The target was a putative addiction module antidote protein from Burkholderiales, and the sequence used may represent a single domain of it.

Target sequence: MAEMFAQDSAFAADYLNDLLQDGDPADLMVALRQIAKARGGVPALAEKAHLNATQLYRTLSPSGNPELRSLTAILAAMGLRLAVQPMPVTA

The binding site was largely helical, combining a hydrophobic surface with a cluster of aspartates. The binder was a 63-residue minibinder that presented its first strand, a loop and a helix to this site.

Starting binder: SERRVFTLRAPARMTPRAIALAKFLILLAADEAGKPIRSYSITIEPDPDDPGKLNVTIEVELD

The two are predicted to dock like this:
């Protein structure tokens, strides 16, 4: 279980990164909302991230557009962090 | 026993990684509840309004 948990966490991060790169933002928000639900729900996440719970529900809606601080706090509450990488040279 | 339900909408091209997230959600739910997994299911259906998308339904029974 613990070994599979670590592997599945890495694969889940790959999904989120693919959505960030060239996916529909609505799909990303749905995924983040489900992860929050699995981790104790949006109210618990809002408390940990110091956000208003009603606002967090709206932010995680398919039409949500989170501020960077909110996204960073949401990801941190899930054990994830944002990272930047150089863009590959294609031209 | 305790039942949890999760839903995702995912691009069809990303099906393997969406399944990986679905399994991750199951493990997270069991860890949060502190309970073993009795059973689970992952159902994948085309989104009727968007043919490039899939609706993924995850059901898990804990304890």
């Amino acid at each position: 279980m613990a070994e599979m948990f670590a592997q599945d966490s890495a694969f889940a991060a790959d999904y989120l990164n693919d959505l960030l790169q060239d996916g529909d933002p609505a799909d990303l928000m749905v995924a983040l909302r489900q992860i929050a639900k699995a981790r104790g729900g949006v109210p618990a996440l809002a408390e940990k991230a110091h956000l208003n719970a009603t606002q967090l529900y709206r932010t995680l809606s398919p039409s949500g557009n989170p501020e960077l601080r909110s996204l960073t706090a949401i990801l941190a509450a899930m054990g994830l962090r944002l990272a930047v990488q150089p863009m590959p040279v294609t031209a | 026993s305790e039942r949890r339900v999760f839903t995702l909408r995912a691009p069809a091209r990303m099906t393997p990684r969406a399944i990986a997230l679905a399994k991750f959600l199951i493990l997270l739910a069991a860890d949060e509840a502190g309970k073993p997994i009795r059973s689970y299911s992952i159902t994948i259906e085309p989104d009727p309004d968007d043919p490039g998308k899939l609706n993924v339904t995850i059901e898990v029974e804990l304890d």

All structures and outcomes were computed by structure prediction, and none was measured in a laboratory. Each variant was compared with the reference, the best design up to that point. Changed residues belong to the binder, and the residues they contacted belong to the target.

## Variant 1

A10V, R17S, A18P and A29N were combined. A10 and A18 had rested on target Y15, R17 had contacted D14 and Y15 and paired with D18, and A29 had grazed A38. The set was predicted to weaken binding greatly. No reliable complex emerged, possibly because a salt bridge was removed and proline disturbed the helix.

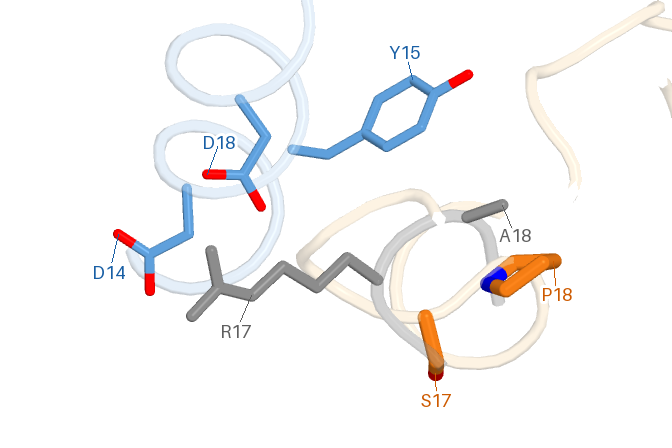
R17S and A18P overlaid on the reference pose near target D14, Y15 and D18, with old side chains gray, new ones orange and target residues blue. Dashes in these pictures mark polar contacts in a single prediction; the text goes by what most predictions agree on, which may be fewer bonds.

## Variant 2

K23M changed a residue with no lasting contact, and L25A shortened one that lay against target Q34 and I35. The pair was predicted to be severely damaging. The binder's placement became uncertain, perhaps because alanine left a hydrophobic gap.

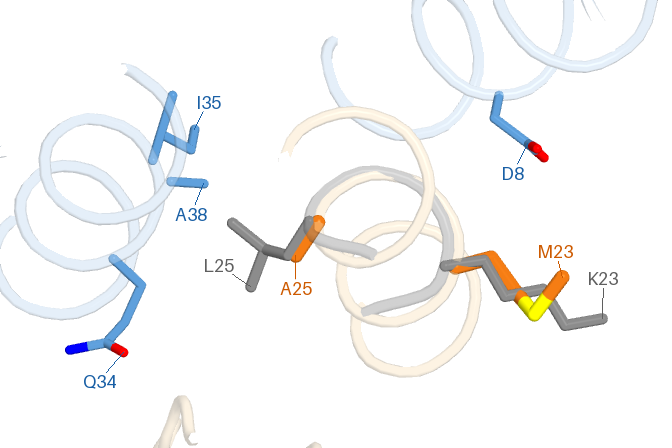
K23M and L25A overlaid on the reference pose near target D8, Q34, I35 and A38.

## Variant 3

A20Y, L21F, L25F and E32Y made the helix more aromatic. A20 had brushed target F11, L21 had met A12, Y15 and I35, L25 Q34 and I35, and E32 R39 and G40. Binding was predicted to diminish. Y20 and F21 packed on target F11, but F21 lost A12 and I35, while F25 and Y32 kept their predecessors' partners. The combined bulk may have shifted the helix.

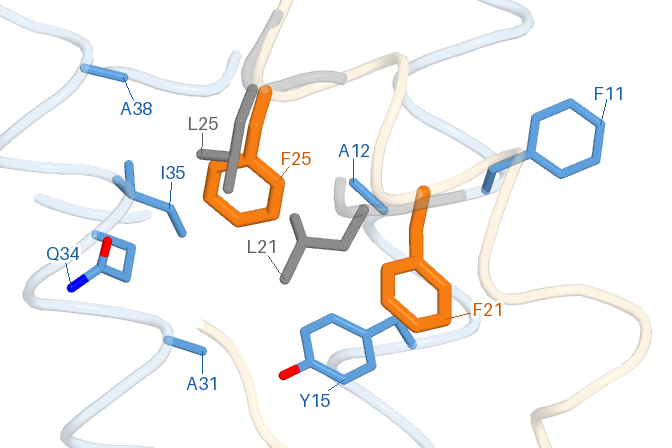
L21F and L25F near target F11, A12, Y15, Q34 and I35.

## Variant 4

The changes were L8F, R9I, R17K and E32L. L8 had packed on target A31 and Q34, R9 had formed salt bridges with D24 and D27, R17 had paired with D18, and E32 had met R39 and G40. Together they were predicted to weaken binding. K17 kept the D18 bridge and L32 its neighbours, but F8 and I9 made only glancing contacts, suggesting that the cost lay in the strand.

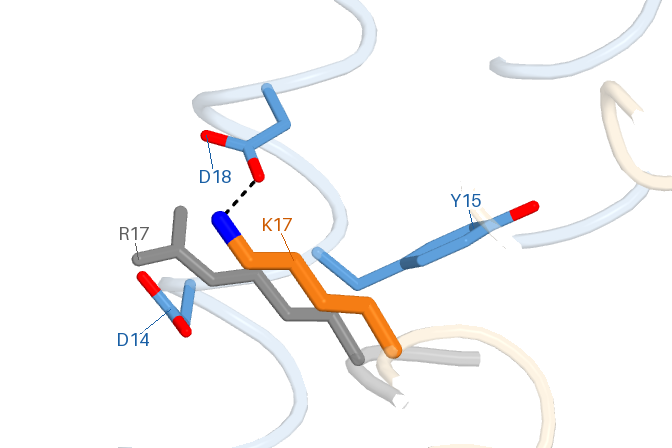
R17K near target D14, Y15 and D18.

## Variant 5

A20V and L27P altered residues that only skimmed target F11 and D8, respectively. They were predicted to be tolerated, leaving binding about the same, and were not retained. V20 packed on F11 while P27 had no persistent partner, so small gains and losses may have cancelled.

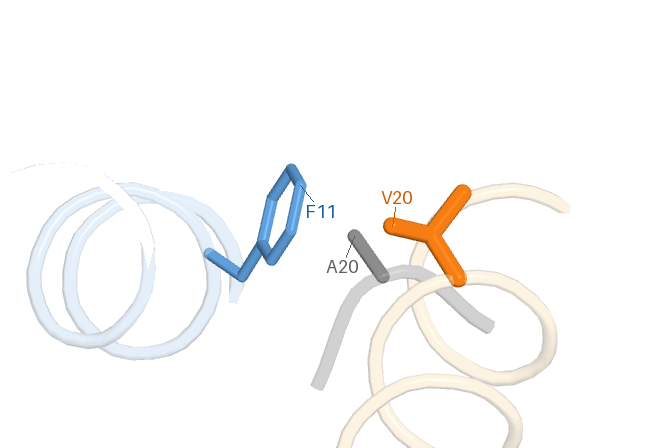
A20V beside target F11.

## Variant 6

R9Y and P11F replaced the arginine paired with target D24 and D27 and the proline resting on L19. The prediction was for diminished binding. Y9 packed on D27 and V30 and made a backbone hydrogen bond to Y15, while F11 of the binder met target D22. Neutral rings probably suited this acidic region less well than the original charge pairing.

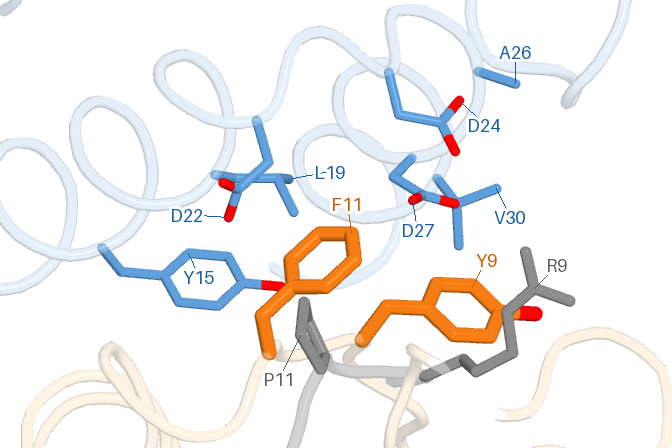
R9Y and P11F near target Y15, L19, D22, D24, D27 and V30.

## Variant 7

A29T and E32Q were introduced where A29 had grazed target A38 and E32 had lain against R39 and G40. Predicted binding was essentially unchanged, and the reference stood. T29 packed on A38 and Q32 kept the same partners, suggesting that position 32 did not need a negative charge.

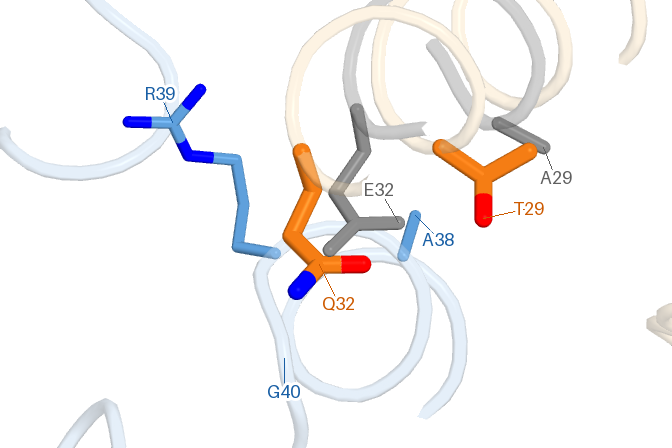
E32Q and A29T near target A38, R39 and G40.

## Variant 8

F6H accompanied R17M, A18M and F24M. F6 had covered target K37 and A38, R17 had paired with D18, A18 had faced Y15, and F24 had met D8, S9 and A12. A large drop in binding was predicted. No dependable structure resulted, so lost aromatic packing, lost charge and crowding all remained possible causes.

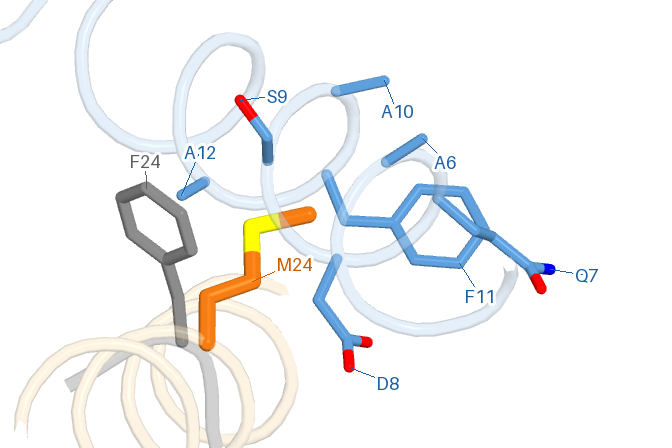
F24M overlaid on the reference pose near target D8, S9, F11 and A12.

## Variant 9

This variant carried R17Q, L25F, L27Q and I37L. R17 had paired with target D18, L25 had met Q34 and I35, L27 had brushed D8, and I37 had no regular partner. The combination was predicted to be highly damaging. The binding mode was unresolved, but as in variants 1 and 8, position 17 had lost its positive charge.

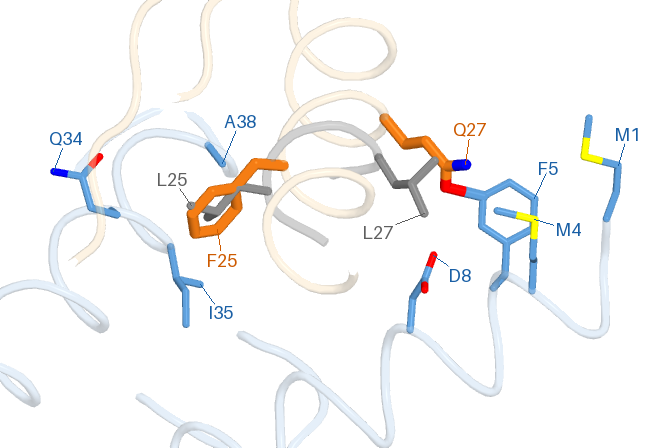
L25F and L27Q near target F5, D8, Q34, I35 and A38.

## Variant 10

R13Y, R17V, L21M and L28M were made together. The arginines had paired with target D22 and D18, respectively, L21 had met A12, Y15 and I35, and L28 F5, A38 and R39. Binding was predicted to weaken sharply. No credible arrangement was found, plausibly because the target's aspartates lost their charged partners.

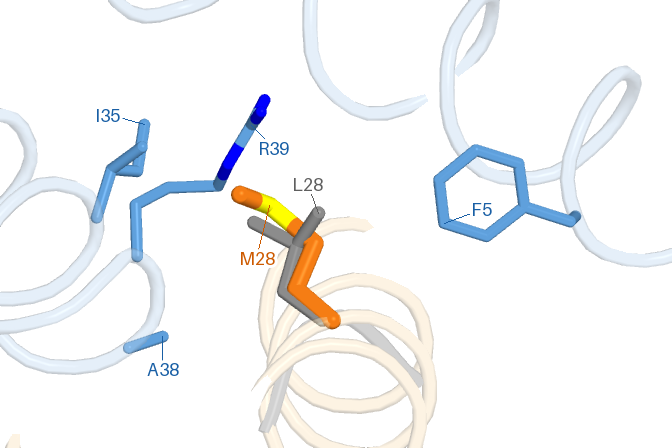
L28M overlaid on the reference pose near target F5, I35, A38 and R39.

## Variant 11

A18F, L21S, K23E and F24Y all lay in the helix. A18 and L21 had shared target Y15, L21 and F24 had shared A12, and K23 had no stable contact. These changes were predicted to diminish binding markedly. The complex was poorly defined, although a small polar serine would be expected to fit the hydrophobic surface badly.

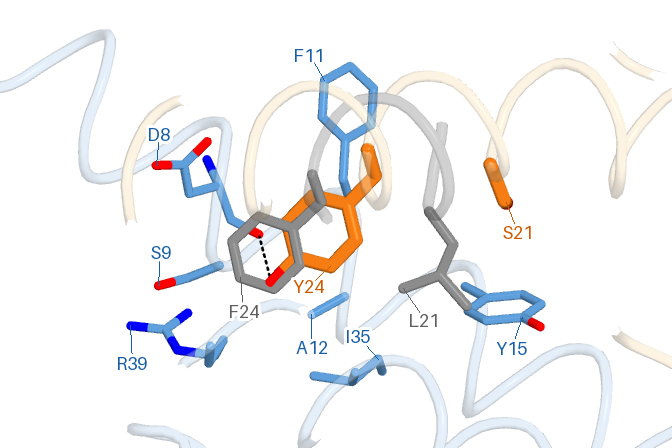
F24Y and L21S near target D8, A12, Y15 and I35.

## Variant 12

V5L, F6L and T7P were combined with L25F. The backbones of V5 and T7 had hydrogen-bonded to target K37 and Q34, respectively, F6 had covered K37 and A38, and L25 Q34 and I35. The predicted effect was very damaging, with no trustworthy pose. Proline lacks an amide hydrogen and may have disrupted the strand's bonding.

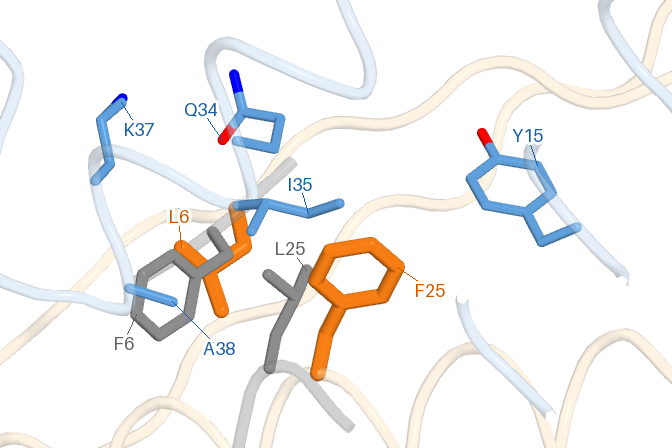
L25F and F6L near target Q34, I35, K37 and A38.

## Variant 13

L8Y, R9E, M14Q and F24A were applied. L8 had met target A31 and Q34, R9 D24 and D27, M14 Y15, D18 and L19, and F24 D8, S9 and A12. Weaker binding was predicted. Y8 packed on V30 and Q34 and A24 on F11 and A12, but E9 and Q14 made only marginal contacts. Charge repulsion and reduced hydrophobic packing were likely contributors.

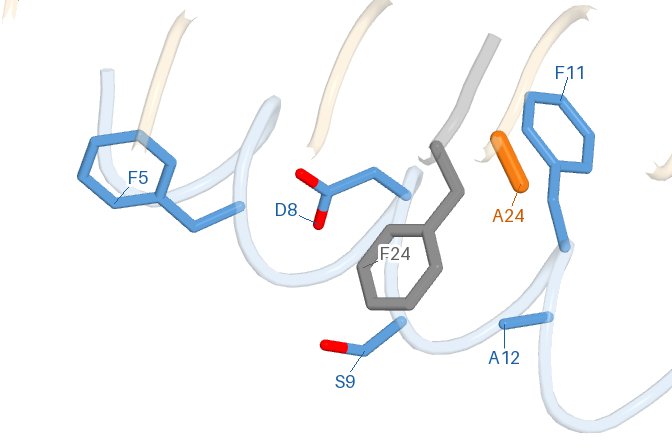
F24A near target D8, S9, F11 and A12.

## Variant 14

R9T replaced the partner of target D24 and D27, and L21R a residue set against A12, Y15 and I35. The pair was predicted to weaken binding substantially. No convincing complex formed, perhaps because charge was removed from an acidic region and added to a hydrophobic one.

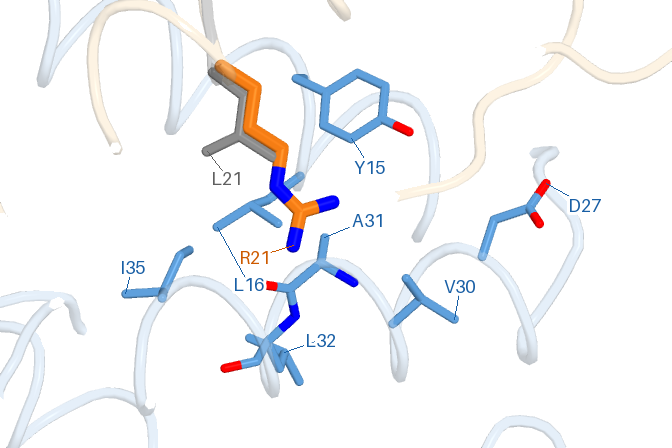
L21R overlaid on the reference pose near target Y15, A31 and I35.

## Variant 15

The changes were L8K, R13S, F24L and L28I. L8 had met target A31 and Q34, R13 had paired with D22, F24 had covered D8, S9 and A12, and L28 F5, A38 and R39. Predicted binding diminished steeply. Without a reliable model, the loss could not be traced to particular contacts.

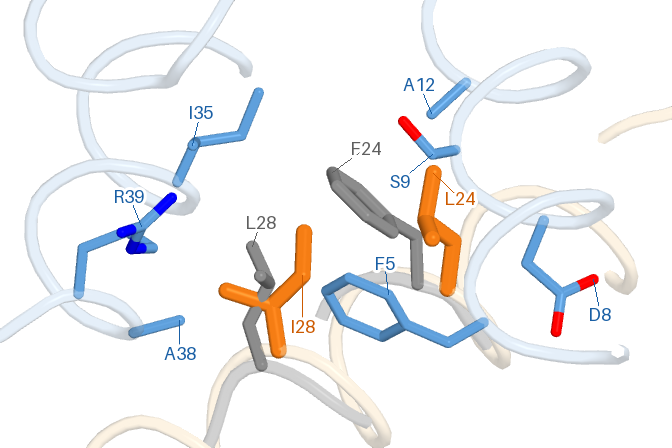
F24L and L28I overlaid on the reference pose near target F5, D8, A12, A38 and R39.

## Variant 16

T7E changed a residue whose backbone bonded to target Q34, and L28A shortened one packed on F5, A38 and R39. The pair was predicted to boost binding and became the reference. E7 kept the backbone bond, while A28 only grazed A38 and R39. Elsewhere, binder F6 gained target Q34 and binder R13 paired with D18. A smaller residue at 28 may have let the binder settle, but neither change was tested alone.

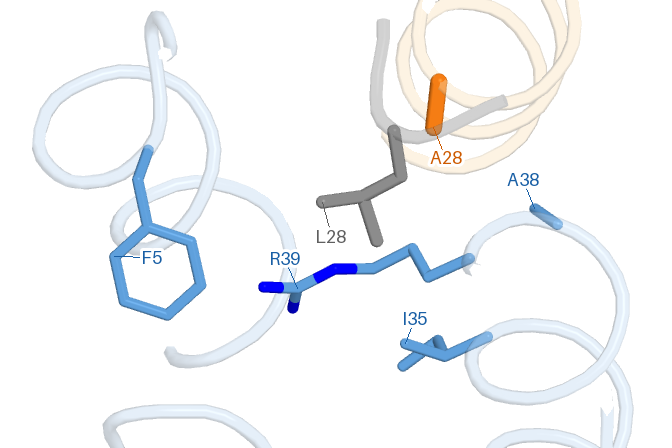
L28A near target F5, I35, A38 and R39.

## Variant 17

V5Q and M14K were added to the new reference, in which V5 bonded to target K37 through its backbone and M14 covered Y15, D18 and L19. They were predicted to be damaging. Q5 preserved the bond, while K14 paired with D18 and D22 but left Y15 and L19, and binder R13 lost its D18 bridge. The added charge apparently did not repay the lost packing.

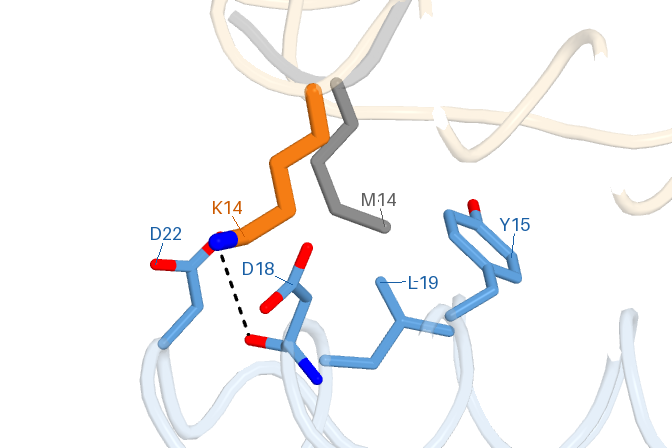
M14K near target Y15, D18, L19 and D22.

## Variant 18

R13K and L25F replaced the arginine paired with target D18 and D22 and the leucine against Q34 and I35. Binding was predicted to weaken. K13 kept the salt bridges and hydrogen-bonded to Q21 instead of the D22 backbone, and F25 additionally reached A38. However, binder F6, L8 and M14 lost target Q34, A31 and L19, respectively, so the larger ring may have displaced nearby packing.

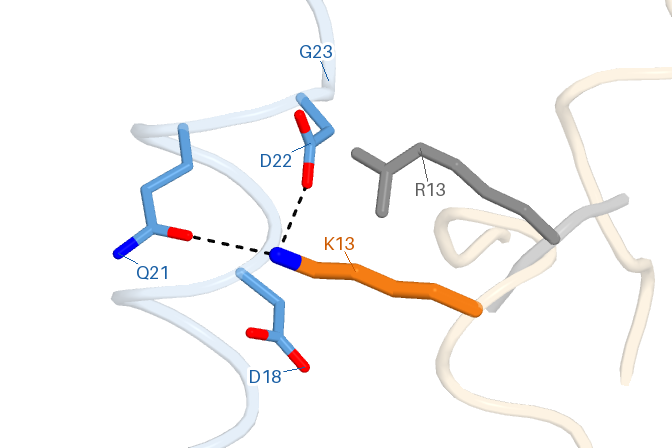
R13K near target D18, Q21, D22 and G23.

## Variant 19

R17K, L21F, L27H and E32N were combined. R17 had paired with target D18, L21 had met A12, Y15 and I35, L27 now lacked a steady partner, and E32 had touched R39 and G40. The set was predicted to strengthen binding and was retained. K17 bridged D14 as well as D18, F21 added A31, H27 hydrogen-bonded to D8, and N32 kept R39. Better charge pairing and fuller packing probably contributed, though R17K and L21F had each appeared in a weaker variant, so their value may depend on context.

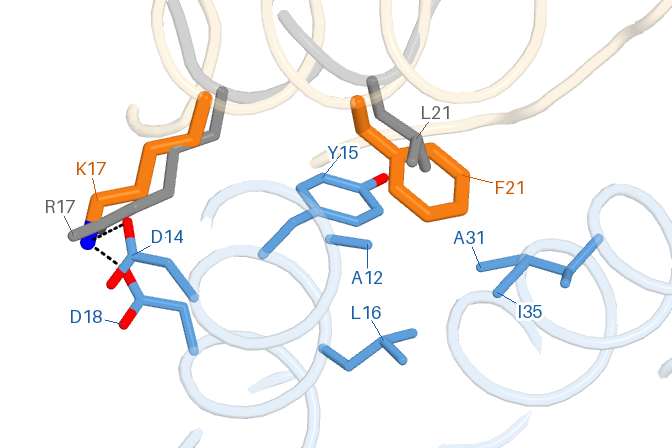
R17K and L21F near target A12, D14, Y15, D18, A31 and I35.

## The resulting design

Variant 19 was the best overall, carrying T7E, R17K, L21F, L27H, L28A and E32N. Its modelled interface was confident, and it was predicted to bind far better than the starting design.

Final binder: SERRVFELRAPARMTPKAIAFAKFLIHAAADNAGKPIRSYSITIEPDPDDPGKLNVTIEVELD

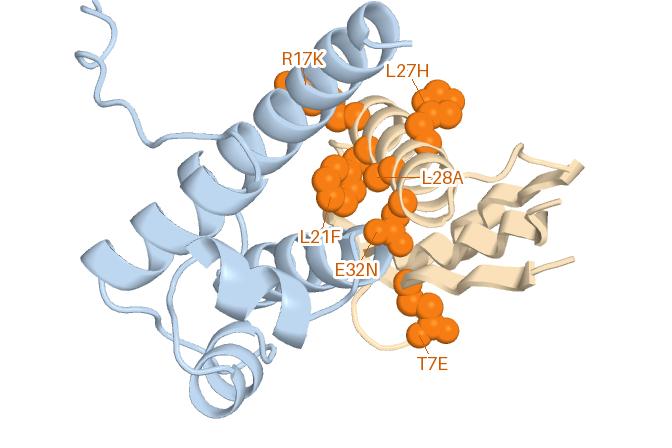
The final complex, with the target pale blue, the binder pale orange and the changed side chains as orange spheres.

The predictions favored a hydrophobic centre flanked by positive charge, although grouped changes left individual contributions uncertain. Binder M14, F21, F24 and L25 covered the target surface around A12, Y15, L19 and I35. Binder R9 and K53 paired with target D24 and D27, R13 with D22, and K17 with D14 and D18. The strand contributed F6 packing and backbone bonds from positions 5 and 7 to target K37 and Q34. The best design also had a hydrogen-bonding residue at 27 and a small one at 28, while position 32 accepted neutral amides.

The predictions argued against removing positive charge at binder positions 9, 13 or 17, placing polar residues at 14 or 21, replacing A18, F24 or L25, and introducing proline at 7.